# Antibody Fv designs against a Phyllobacteriaceae response regulatory domain-containing protein

Target: MTSRPAAKILVVEDEPLIRMDLVSSLEDMGFPVLAAANADEAVAILESDPAIMTVITDVDMPGTMDGLALTFVVRNRWPPCHLIVVSGHRRPNASDMAEGSRFIRKPLTTYDLHRTLAELDVGT

Starting Fv (heavy chain H:, light chain L:, each numbered sequentially; unprefixed residues are the target's): VH: QVQLVQSGAEVQKPGASVKVSCKASGYTFTNYIINWVRQATGQGLEWMGWMNPNNGYTGYAQKFQGRVTLTRNTSISTAYMELTSLRSEDTAVYYCATIIDLDVSLESVKLYWGQGTLVTVSS VL: DIQLTQSPSSLSASVGDSVTITCRASQGISRYLAWYQQRPGKVPEVLIYAASYLLSGVPSRFSGSGSGTDFTLTISSLQPEDVATYYCQKVGGYSQTFGQGTRLEIK

Co-folded model of the target and the binder:
């Protein structure tokens, strides 16, 4: 059982069904979850809720903005907020991972989420 | 338009403390972190820490952990850096700085530095 | 904290030369790196953000590259006004340390 409150997570995903599935998976793990359809909405949510400590974002989001740029904004404005980056491309070499960041290659599974959150020491 | 205005020069004795202020204007203070950086005469730049004005969270460089405290007062848009147990090697110019990203775009990033505050530690 | 090691610590070159300064991080930092120029008697100024993004007003003879642990700043066609100390900095929250600096002089 949890001995402390779960960390609040923001999910950024433009596809509604994928977003709902991510939210449901994380809520089943016991996390409070907020969701955004795009990077601008994500920034607005982060500005209003200082309790968010993890952002899960799909960097392959078409037509909205550079997904790498969102990761810079989060890291610059909300340290020590963790980043979980989801991409359809092969993830970078492990030696290229920055402090507080992880990558998950698509397709995203509940196992990958659970393992990655544990690696970041989120939510125990 | 965006300005970071720091408090004036300080002279202190070894073992004392100093608190430098940094008043922000021209942007929403709580939306961006404040970094503190120092430079002794003829020396390199040293990062001291960051402070998130929205929630007060901080991260300190290991060298300054235990001696530096970064705080803010959001009602007057002011950040503070306090350094304790001063030594002569703490003589430096101290800067506050922020990075402002108007759009979520790496090309629109603007970096702003305060004018610097000279702190002199001498017997 | 992440350590950034610049190489060389100093260098001397002629006007028109191409020079390269390297920055190595003690662990992976993705592209979270900036390059600064500090001219004598002046405050530092940012040249390059996110390893390779040249900021507005910076001459195009400056360029940056790298990701992960190894980064470079290149100045093509060196000019007299490029006399300065150059610093790399890890950016993007967490530890944001500077490299020790590289002093550039004109022969």
């Amino acid at each position: 059982m949890t001995s402390r409150p779960a960390a609040k997570i923001l999910v950024v995903e433009d596809e509604p069904l994928i977003r709902m599935d991510l939210v449901s998976s994380l809520e089943d793990m016991g996390f409070p979850v907020l969701a955004a359809a795009n990077a601008d909405e994500a920034v607005a949510i982060l500005e209003s809720d200082p309790a968010i400590m993890t952002v899960i974002t799909d960097v392959d989001m078409p037509g909205t903005m550079d997904g790498l740029a969102l990761t810079f904004v989060v890291r610059n404005r909300w340290p020590p907020c963790h980043l979980i980056v989801v991409s359809g491309h092969r993830r970078p070499n492990a030696s290229d991972m920055a402090e507080g960041s992880r990558f998950i290659r698509k397709p995203l599974t509940t196992y990958d989420l659970h393992r990655t959150l544990a690696e970041l020491d989120v939510g125990t | 338009q965006v300005q970071l205005v720091q408090s004036g020069a300080e002279v202190q004795k070894p073992g004392a403390s100093v608190k430098v202020s940094c008043k922000a204007s021209g942007y929403t203070f709580t939306n961006y972190i404040i970094n503190w950086v120092r430079q002794a005469t003829g020396q390199g730049l040293e990062w001291m820490g960051w402070m998130n004005p929205n929630n007060g969270y901080t991260g300190y460089a290991q060298k300054f952990q235990g001696r530096v405290t970064l705080t803010r007062n959001t009602s007057i848009s002011t950040a503070y850096m306090e350094l304790t147990s001063l030594r002569s090697e703490d003589t430096a110019v101290y800067y506050c700085a922020t990075i402002i990203d108007l759009d979520v775009s790496l090309e629109s990033v603007k970096l702003y530095w305060g004018q610097g505050t000279l702190v002199t530690v001498s017997s | 904290d992440i350590q950034l090691t610049q190489s060389p610590s100093s260098l001397s070159a002629s006007v028109g030369d191409s020079v390269t300064i390297t920055c190595r991080a003690s662990q992976g930092i993705s592209r979270y790196l900036a390059w600064y120029q500090q001219r004598p008697g002046k405050v530092p100024e940012v040249l390059i953000y996110a390893a390779s993004y040249l900021l507005s007003g910076v001459p195009s003879r400056f360029s940056g590259s790298g990701s992960g642990t190894d980064f470079t700043l290149t100045i093509s066609s060196l000019q007299p006004e490029d006399v300065a100390t150059y610093y790399c900095q890890k950016v993007g929250g967490y530890s944001q340390t500077f490299g020790q600096g590289t002093r550039l002089e004109i022969k």

All structures and outcomes here were computed predictions, not laboratory measurements.

## Design 1

H:tryptophan 50 to phenylalanine changed a CDR-H2 residue that lay against target Pro79. Introduced into the binder, it compromised predicted affinity and was dropped. Phenylalanine still reached Pro79, but its smaller ring probably covered the proline less well.

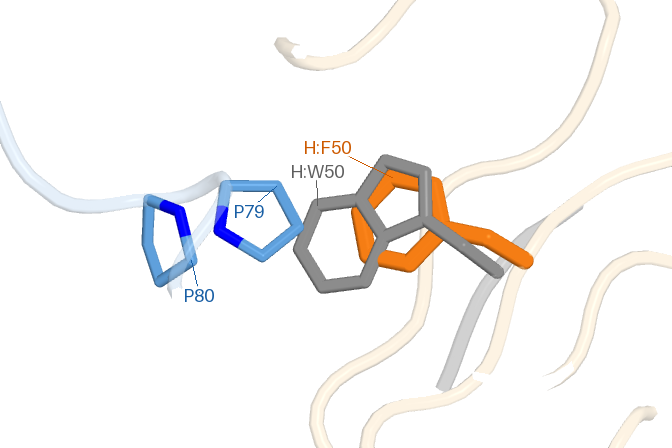
H:tryptophan 50 to phenylalanine near Pro79 and Pro80, with the old side chain gray, the new one orange and target residues blue. Dashes in these pictures mark polar contacts in a single prediction; the text follows the consensus of the predictions, so the two can differ.

## Design 2

This design combined H:serine 105 to arginine, H:leucine 106 to methionine, L:tyrosine 32 to threonine and L:glycine 93 to valine. H:Ser105 had grazed Ala69, while H:Leu106 contacted Ala69 and Phe72. L:Tyr32 had hydrogen-bonded to Thr71 and rested against Phe72, Arg75 and Ala98, and L:Gly93 had bonded backbone to backbone with Arg75.

Predicted affinity afterward stood far below that of the parent sequence, which was retained. No reliable complex emerged, and no single substitution could be blamed.

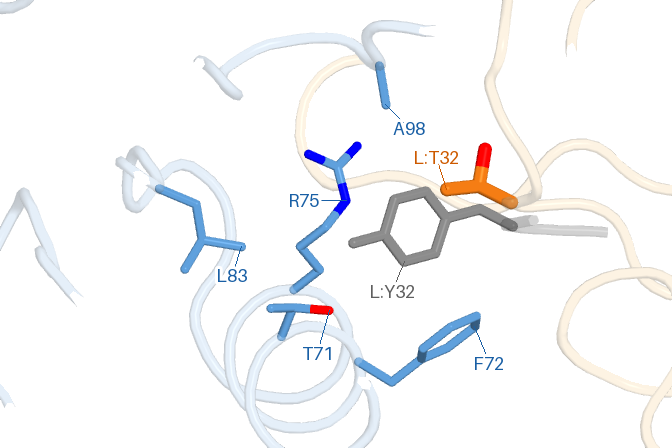
L:tyrosine 32 to threonine, overlaid on the parent pose near Thr71, Phe72 and Arg75.

## Design 3

H:isoleucine 99 to leucine altered a CDR-H3 residue that only brushed Asn76. For this variant, predicted affinity held roughly steady, and the parent sequence stayed. Leucine was equally marginal, so branching probably mattered little here.

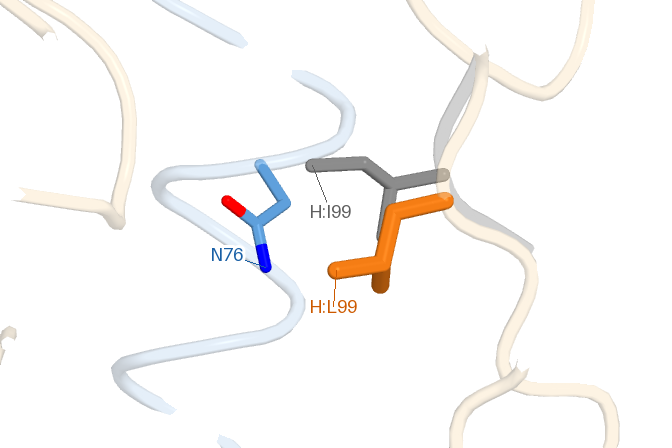
H:isoleucine 99 to leucine beside Asn76.

## Design 4

L:serine 30 to glutamate changed a CDR-L1 residue at the fringe of Asp96 and Ala98. The variant was predicted to be affinity-preserving and was not adopted. L:Glu30 hydrogen-bonded to the backbone of Asp96 and Ala98 and packed against Met97 and Ala98. CDR-L3 lost contacts with Arg75 and Pro80, perhaps cancelling the gain.

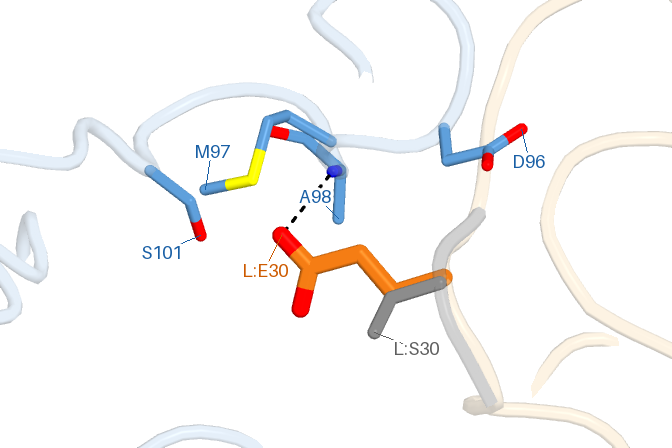
L:serine 30 to glutamate near Asp96, Met97 and Ala98.

## Design 5

H:leucine 106 to alanine shortened the CDR-H3 side chain covering Ala69 and Phe72 on a target helix. Once introduced, it compromised modelled affinity and was set aside. Alanine made no lasting contact, and H:Asp101 and L:Tyr49 lost their packing against Val73 and Phe72, respectively. This hydrophobic face apparently needed a longer nonpolar partner.

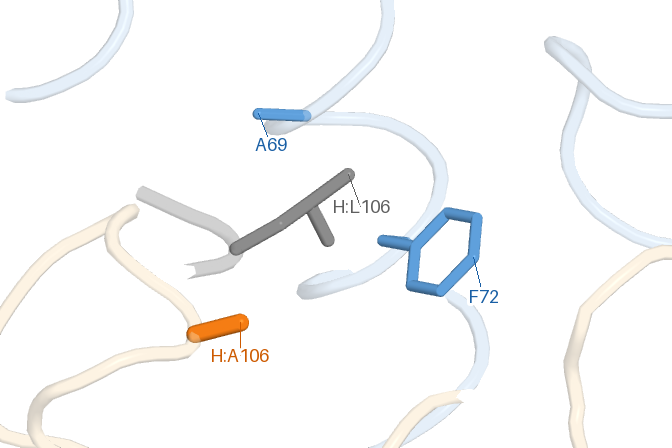
H:leucine 106 to alanine opposite Ala69 and Phe72.

## Design 6

The substitutions were H:tyrosine 57 to tryptophan, H:aspartate 101 to phenylalanine, L:glycine 28 to glutamate and L:tyrosine 32 to arginine. H:Tyr57 had skimmed Met53 and Pro80, H:Asp101 had contacted Val73, L:Gly28 had bonded to the Ser95 backbone, and L:Tyr32 had spanned Thr71, Phe72, Arg75 and Ala98.

Computed affinity stood far below that of the parent sequence, and the set was discarded. The Fv could not be placed with confidence. Repulsion between L:Arg32 and Arg75 was one possible cause, but it was not isolated.

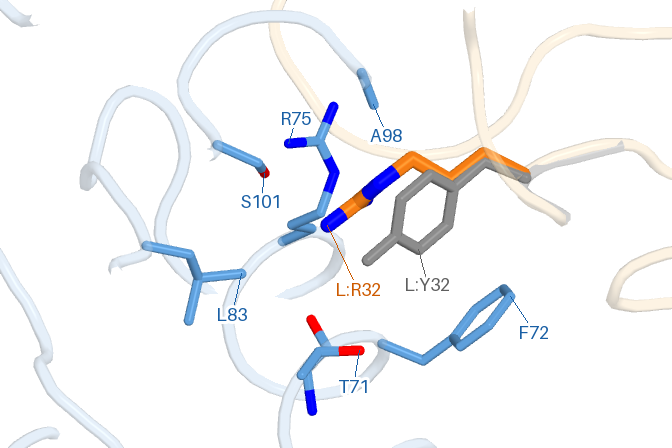
L:tyrosine 32 to arginine, overlaid on the parent pose near Phe72, Arg75 and Ala98.

## Design 7

H:tyrosine 57 to arginine replaced the CDR-H2 ring that lightly touched Met53 and Pro80. Predicted affinity held about steady, leaving the parent sequence in place. Arginine settled against Pro80 without evident benefit, suggesting a tolerant edge position.

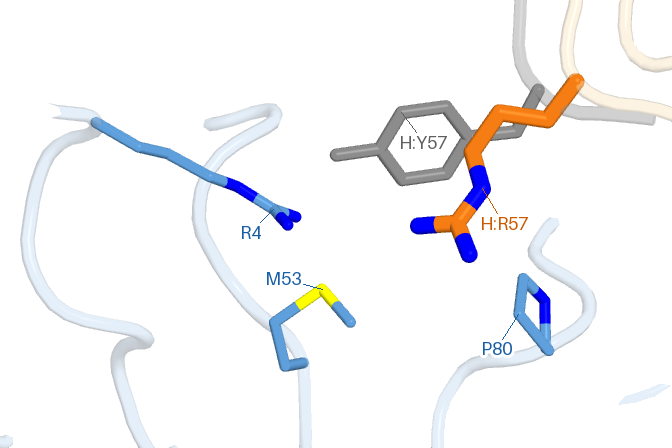
H:tyrosine 57 to arginine near Arg4, Met53 and Pro80.

## Design 8

This design joined H:isoleucine 33 to leucine, H:aspartate 101 to glutamine, H:serine 105 to glycine and L:tyrosine 53 to asparagine. H:Ile33 had packed against Asn76, Arg77 and Pro79, and H:Asp101 against Val73. H:Ser105 and L:Tyr53 had only grazed Ala69 and Asp66, respectively.

The variant was predicted to be strongly affinity-lowering and was not kept. With no dependable binding mode, the contacts could not explain the loss.

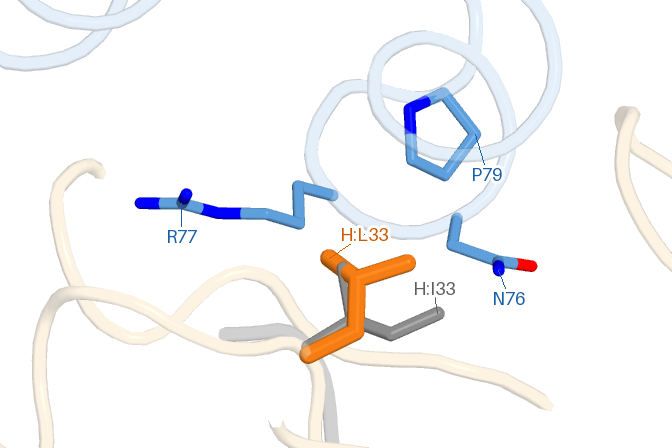
H:isoleucine 33 to leucine, overlaid on the parent pose near Asn76, Arg77 and Pro79.

## Design 9

H:isoleucine 33 to glycine removed the CDR-H1 side chain that met Asn76, Arg77 and Pro79, where the target helix gave way to a loop. Introduced alone, it severely compromised predicted affinity and was rejected. No convincing complex formed. Glycine probably left a gap and made the binder's backbone more flexible.

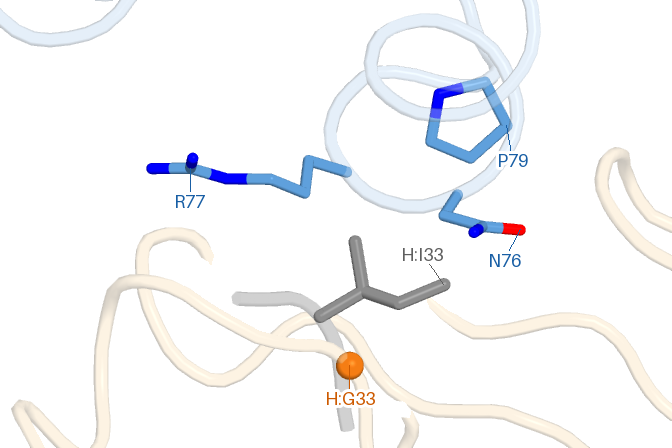
H:isoleucine 33 to glycine beside Asn76, Arg77 and Pro79.

## Design 10

L:tyrosine 32 to glutamate replaced the CDR-L1 residue that hydrogen-bonded to Thr71 and leaned on Phe72, Arg75 and Ala98. Predicted affinity stood above that of the parent sequence, and this design became the new parent.

L:Glu32 gave up the Thr71 bond but still packed against Phe72 and Arg75, and it formed a salt bridge with Arg75. Nearby, L:Ser30 gained contacts with Asp96 and Met97. Pairing the arginine's charge probably outweighed the loss of the ring and of some CDR-H3 packing.

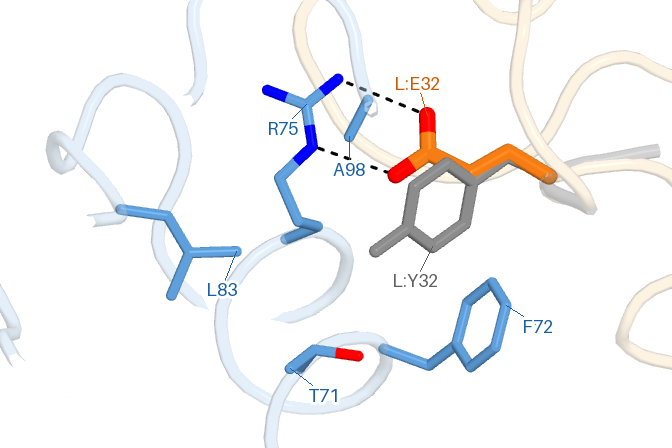
L:tyrosine 32 to glutamate near Thr71, Phe72 and Arg75.

## Design 11

H:isoleucine 33 to threonine changed a residue that, in the current parent sequence, packed against Arg77. For this variant, modelled affinity improved, and the substitution was carried forward.

H:Thr33 hydrogen-bonded to the Arg77 backbone and contacted Pro79. Further hydrogen bonds joined H:Asn31 to Glu47, H:Asn52 to the Pro79 backbone and H:Asn54 to the Leu46 backbone, although L:Tyr49 lost its bond to Asn76. Threonine likely suited this site by keeping the branched shape that glycine lacked while adding a hydroxyl.

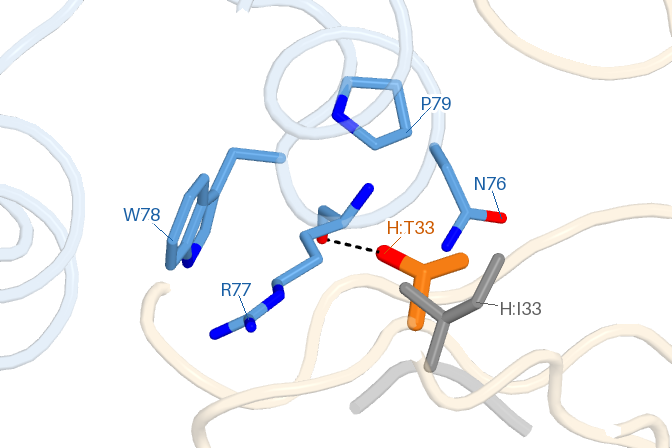
H:isoleucine 33 to threonine beside Arg77, Trp78 and Pro79.

## Design 12

H:isoleucine 99 to leucine was tried again, now that the isoleucine packed against Asn76 and hydrogen-bonded to it through its own backbone. The variant was computed to be affinity-preserving, and the parent sequence remained. Leucine kept both interactions, consistent with a backbone bond indifferent to side-chain branching.

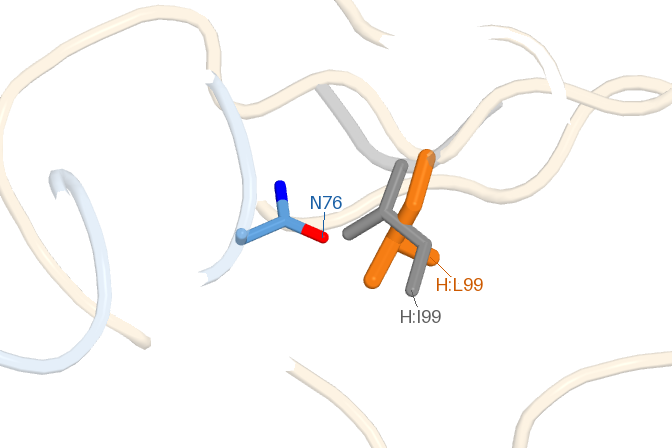
H:isoleucine 99 to leucine next to Asn76.

## Design 13

L:serine 30 to methionine replaced a residue that bonded to the backbone of Ser95 and Asp96 and contacted Asp96 and Met97. In the binder, it left predicted affinity roughly conserved and was not adopted. Methionine spread across Pro92, Asp96, Met97 and Ala98, while L:Ile2 lost contact with Glu99 and L:Glu32 stopped packing against Arg75. As with glutamate, a longer side chain seemed only to trade contacts.

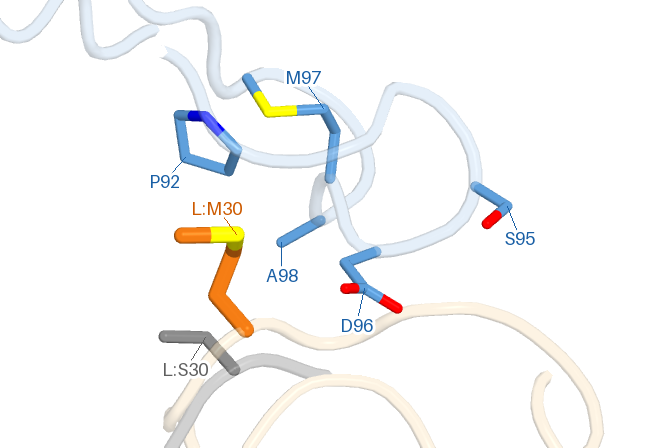
L:serine 30 to methionine near Pro92, Asp96, Met97 and Ala98.

## Design 14

This design combined H:threonine 33 to isoleucine, H:asparagine 52 to aspartate, H:isoleucine 99 to leucine and L:glutamate 32 to tyrosine. H:Thr33 and H:Asn52 had bonded to the backbone of Arg77 and Pro79, respectively. H:Ile99 had engaged Asn76, and L:Glu32 had paired with Arg75.

Predicted affinity stood below that of the parent sequence, which was kept. Those hydrogen bonds and the salt bridge disappeared, although L:Tyr32 regained Thr71. The decline fitted the reversal of earlier gains, but the contribution of H:Asp52 could not be separated.

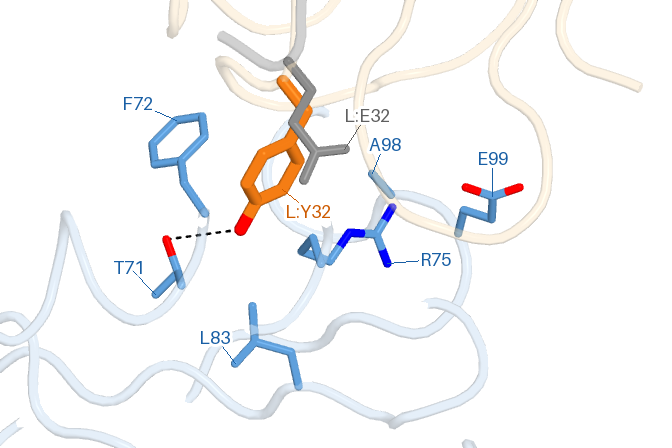
L:glutamate 32 to tyrosine near Thr71, Phe72, Arg75 and Glu99.

## Design 15

The substitutions were H:threonine 33 to aspartate, H:leucine 106 to isoleucine, L:glycine 28 to phenylalanine and L:glycine 93 to arginine. H:Thr33 had engaged Arg77 and Pro79, H:Leu106 had covered Ala69 and Phe72, L:Gly28 had brushed Ser95 and Met97, and L:Gly93 had bonded to the Arg75 backbone.

Predicted affinity declined sharply, and none was retained. No trustworthy pose was found. L:Arg93 may have crowded and repelled Arg75, but any of the substitutions could have contributed.

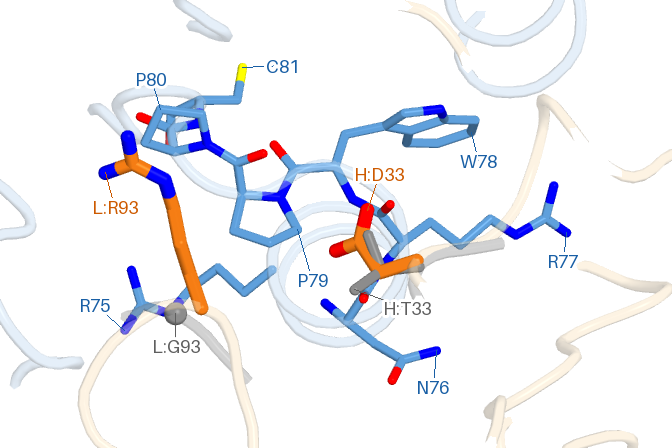
L:glycine 93 to arginine and H:threonine 33 to aspartate, overlaid on the parent pose near Arg75, Arg77 and Pro79.

## Design 16

This design brought together H:tyrosine 32 to phenylalanine, H:isoleucine 99 to methionine, L:serine 30 to glycine and L:leucine 55 to glutamine. H:Tyr32 had packed against and hydrogen-bonded to Arg77, H:Ile99 had engaged Asn76, and L:Ser30 had met Ser95 through Met97. L:Leu55 had no stable target contact.

The variant was predicted to be affinity-enhancing and became the parent sequence. H:Phe32 kept the Arg77 packing without the hydrogen bond, H:Met99 preserved the Asn76 interactions, and L:Gln55 stayed clear of the target. L:Gly30 bonded backbone to backbone with Ser95 and Met97, perhaps because glycine allowed a closer approach. No substitution could be credited individually.

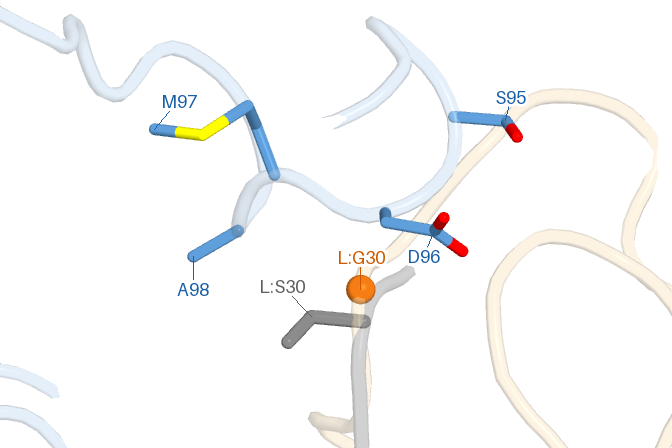
L:serine 30 to glycine beside Ser95, Asp96, Met97 and Ala98.

## The resulting Fv and the target's preferences

Design 16 was the best overall: VH: QVQLVQSGAEVQKPGASVKVSCKASGYTFTNFTINWVRQATGQGLEWMGWMNPNNGYTGYAQKFQGRVTLTRNTSISTAYMELTSLRSEDTAVYYCATMIDLDVSLESVKLYWGQGTLVTVSS VL: DIQLTQSPSSLSASVGDSVTITCRASQGIGRELAWYQQRPGKVPEVLIYAASYLQSGVPSRFSGSGSGTDFTLTISSLQPEDVATYYCQKVGGYSQTFGQGTRLEIK

It carried H:Phe32, H:Thr33, H:Met99, L:Gly30, L:Glu32 and L:Gln55. Its interface was modelled with confidence, and its predicted affinity was far above that of the starting Fv.

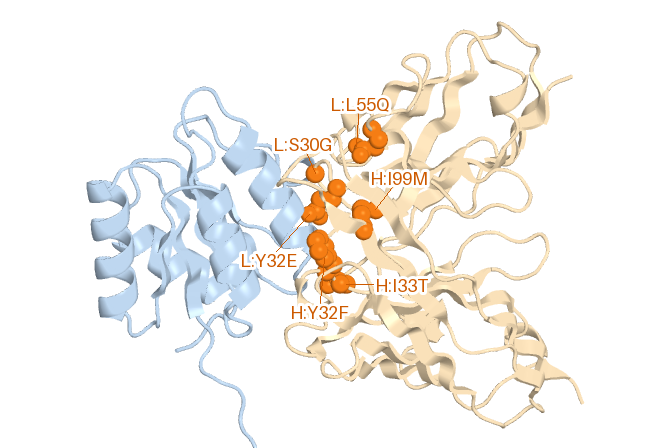
The final complex, with the target pale blue, the binder pale orange and side chains differing from the start as orange spheres.

The predictions favored a binder centered on the helix from Ala69 to Arg77 and the following loop. They preferred an acidic L:Glu32 opposite Arg75 and a small, branched, hydrogen-bonding H:Thr33 at Arg77 and Pro79. They also favored nonpolar bulk from H:Leu106 over Ala69 and Phe72, and the broad ring of H:Trp50 against Pro79.

In the final model, salt bridges from H:Asp101 to Arg77 and from L:Lys90 to Glu99 supported this core, as did backbone bonds from L:Gly30 and L:Gly93. None of these was tested alone. H:57, H:99 and L:30 tolerated different side chains, although lengthening L:30 brought no predicted gain.

The predictions argued against removing the H:33 side chain or shrinking H:50 or H:106. Less certainly, because the evidence came from combined substitutions, they discouraged adding positive charge near Arg75, putting bulk at L:93, or replacing several well-engaged residues at once.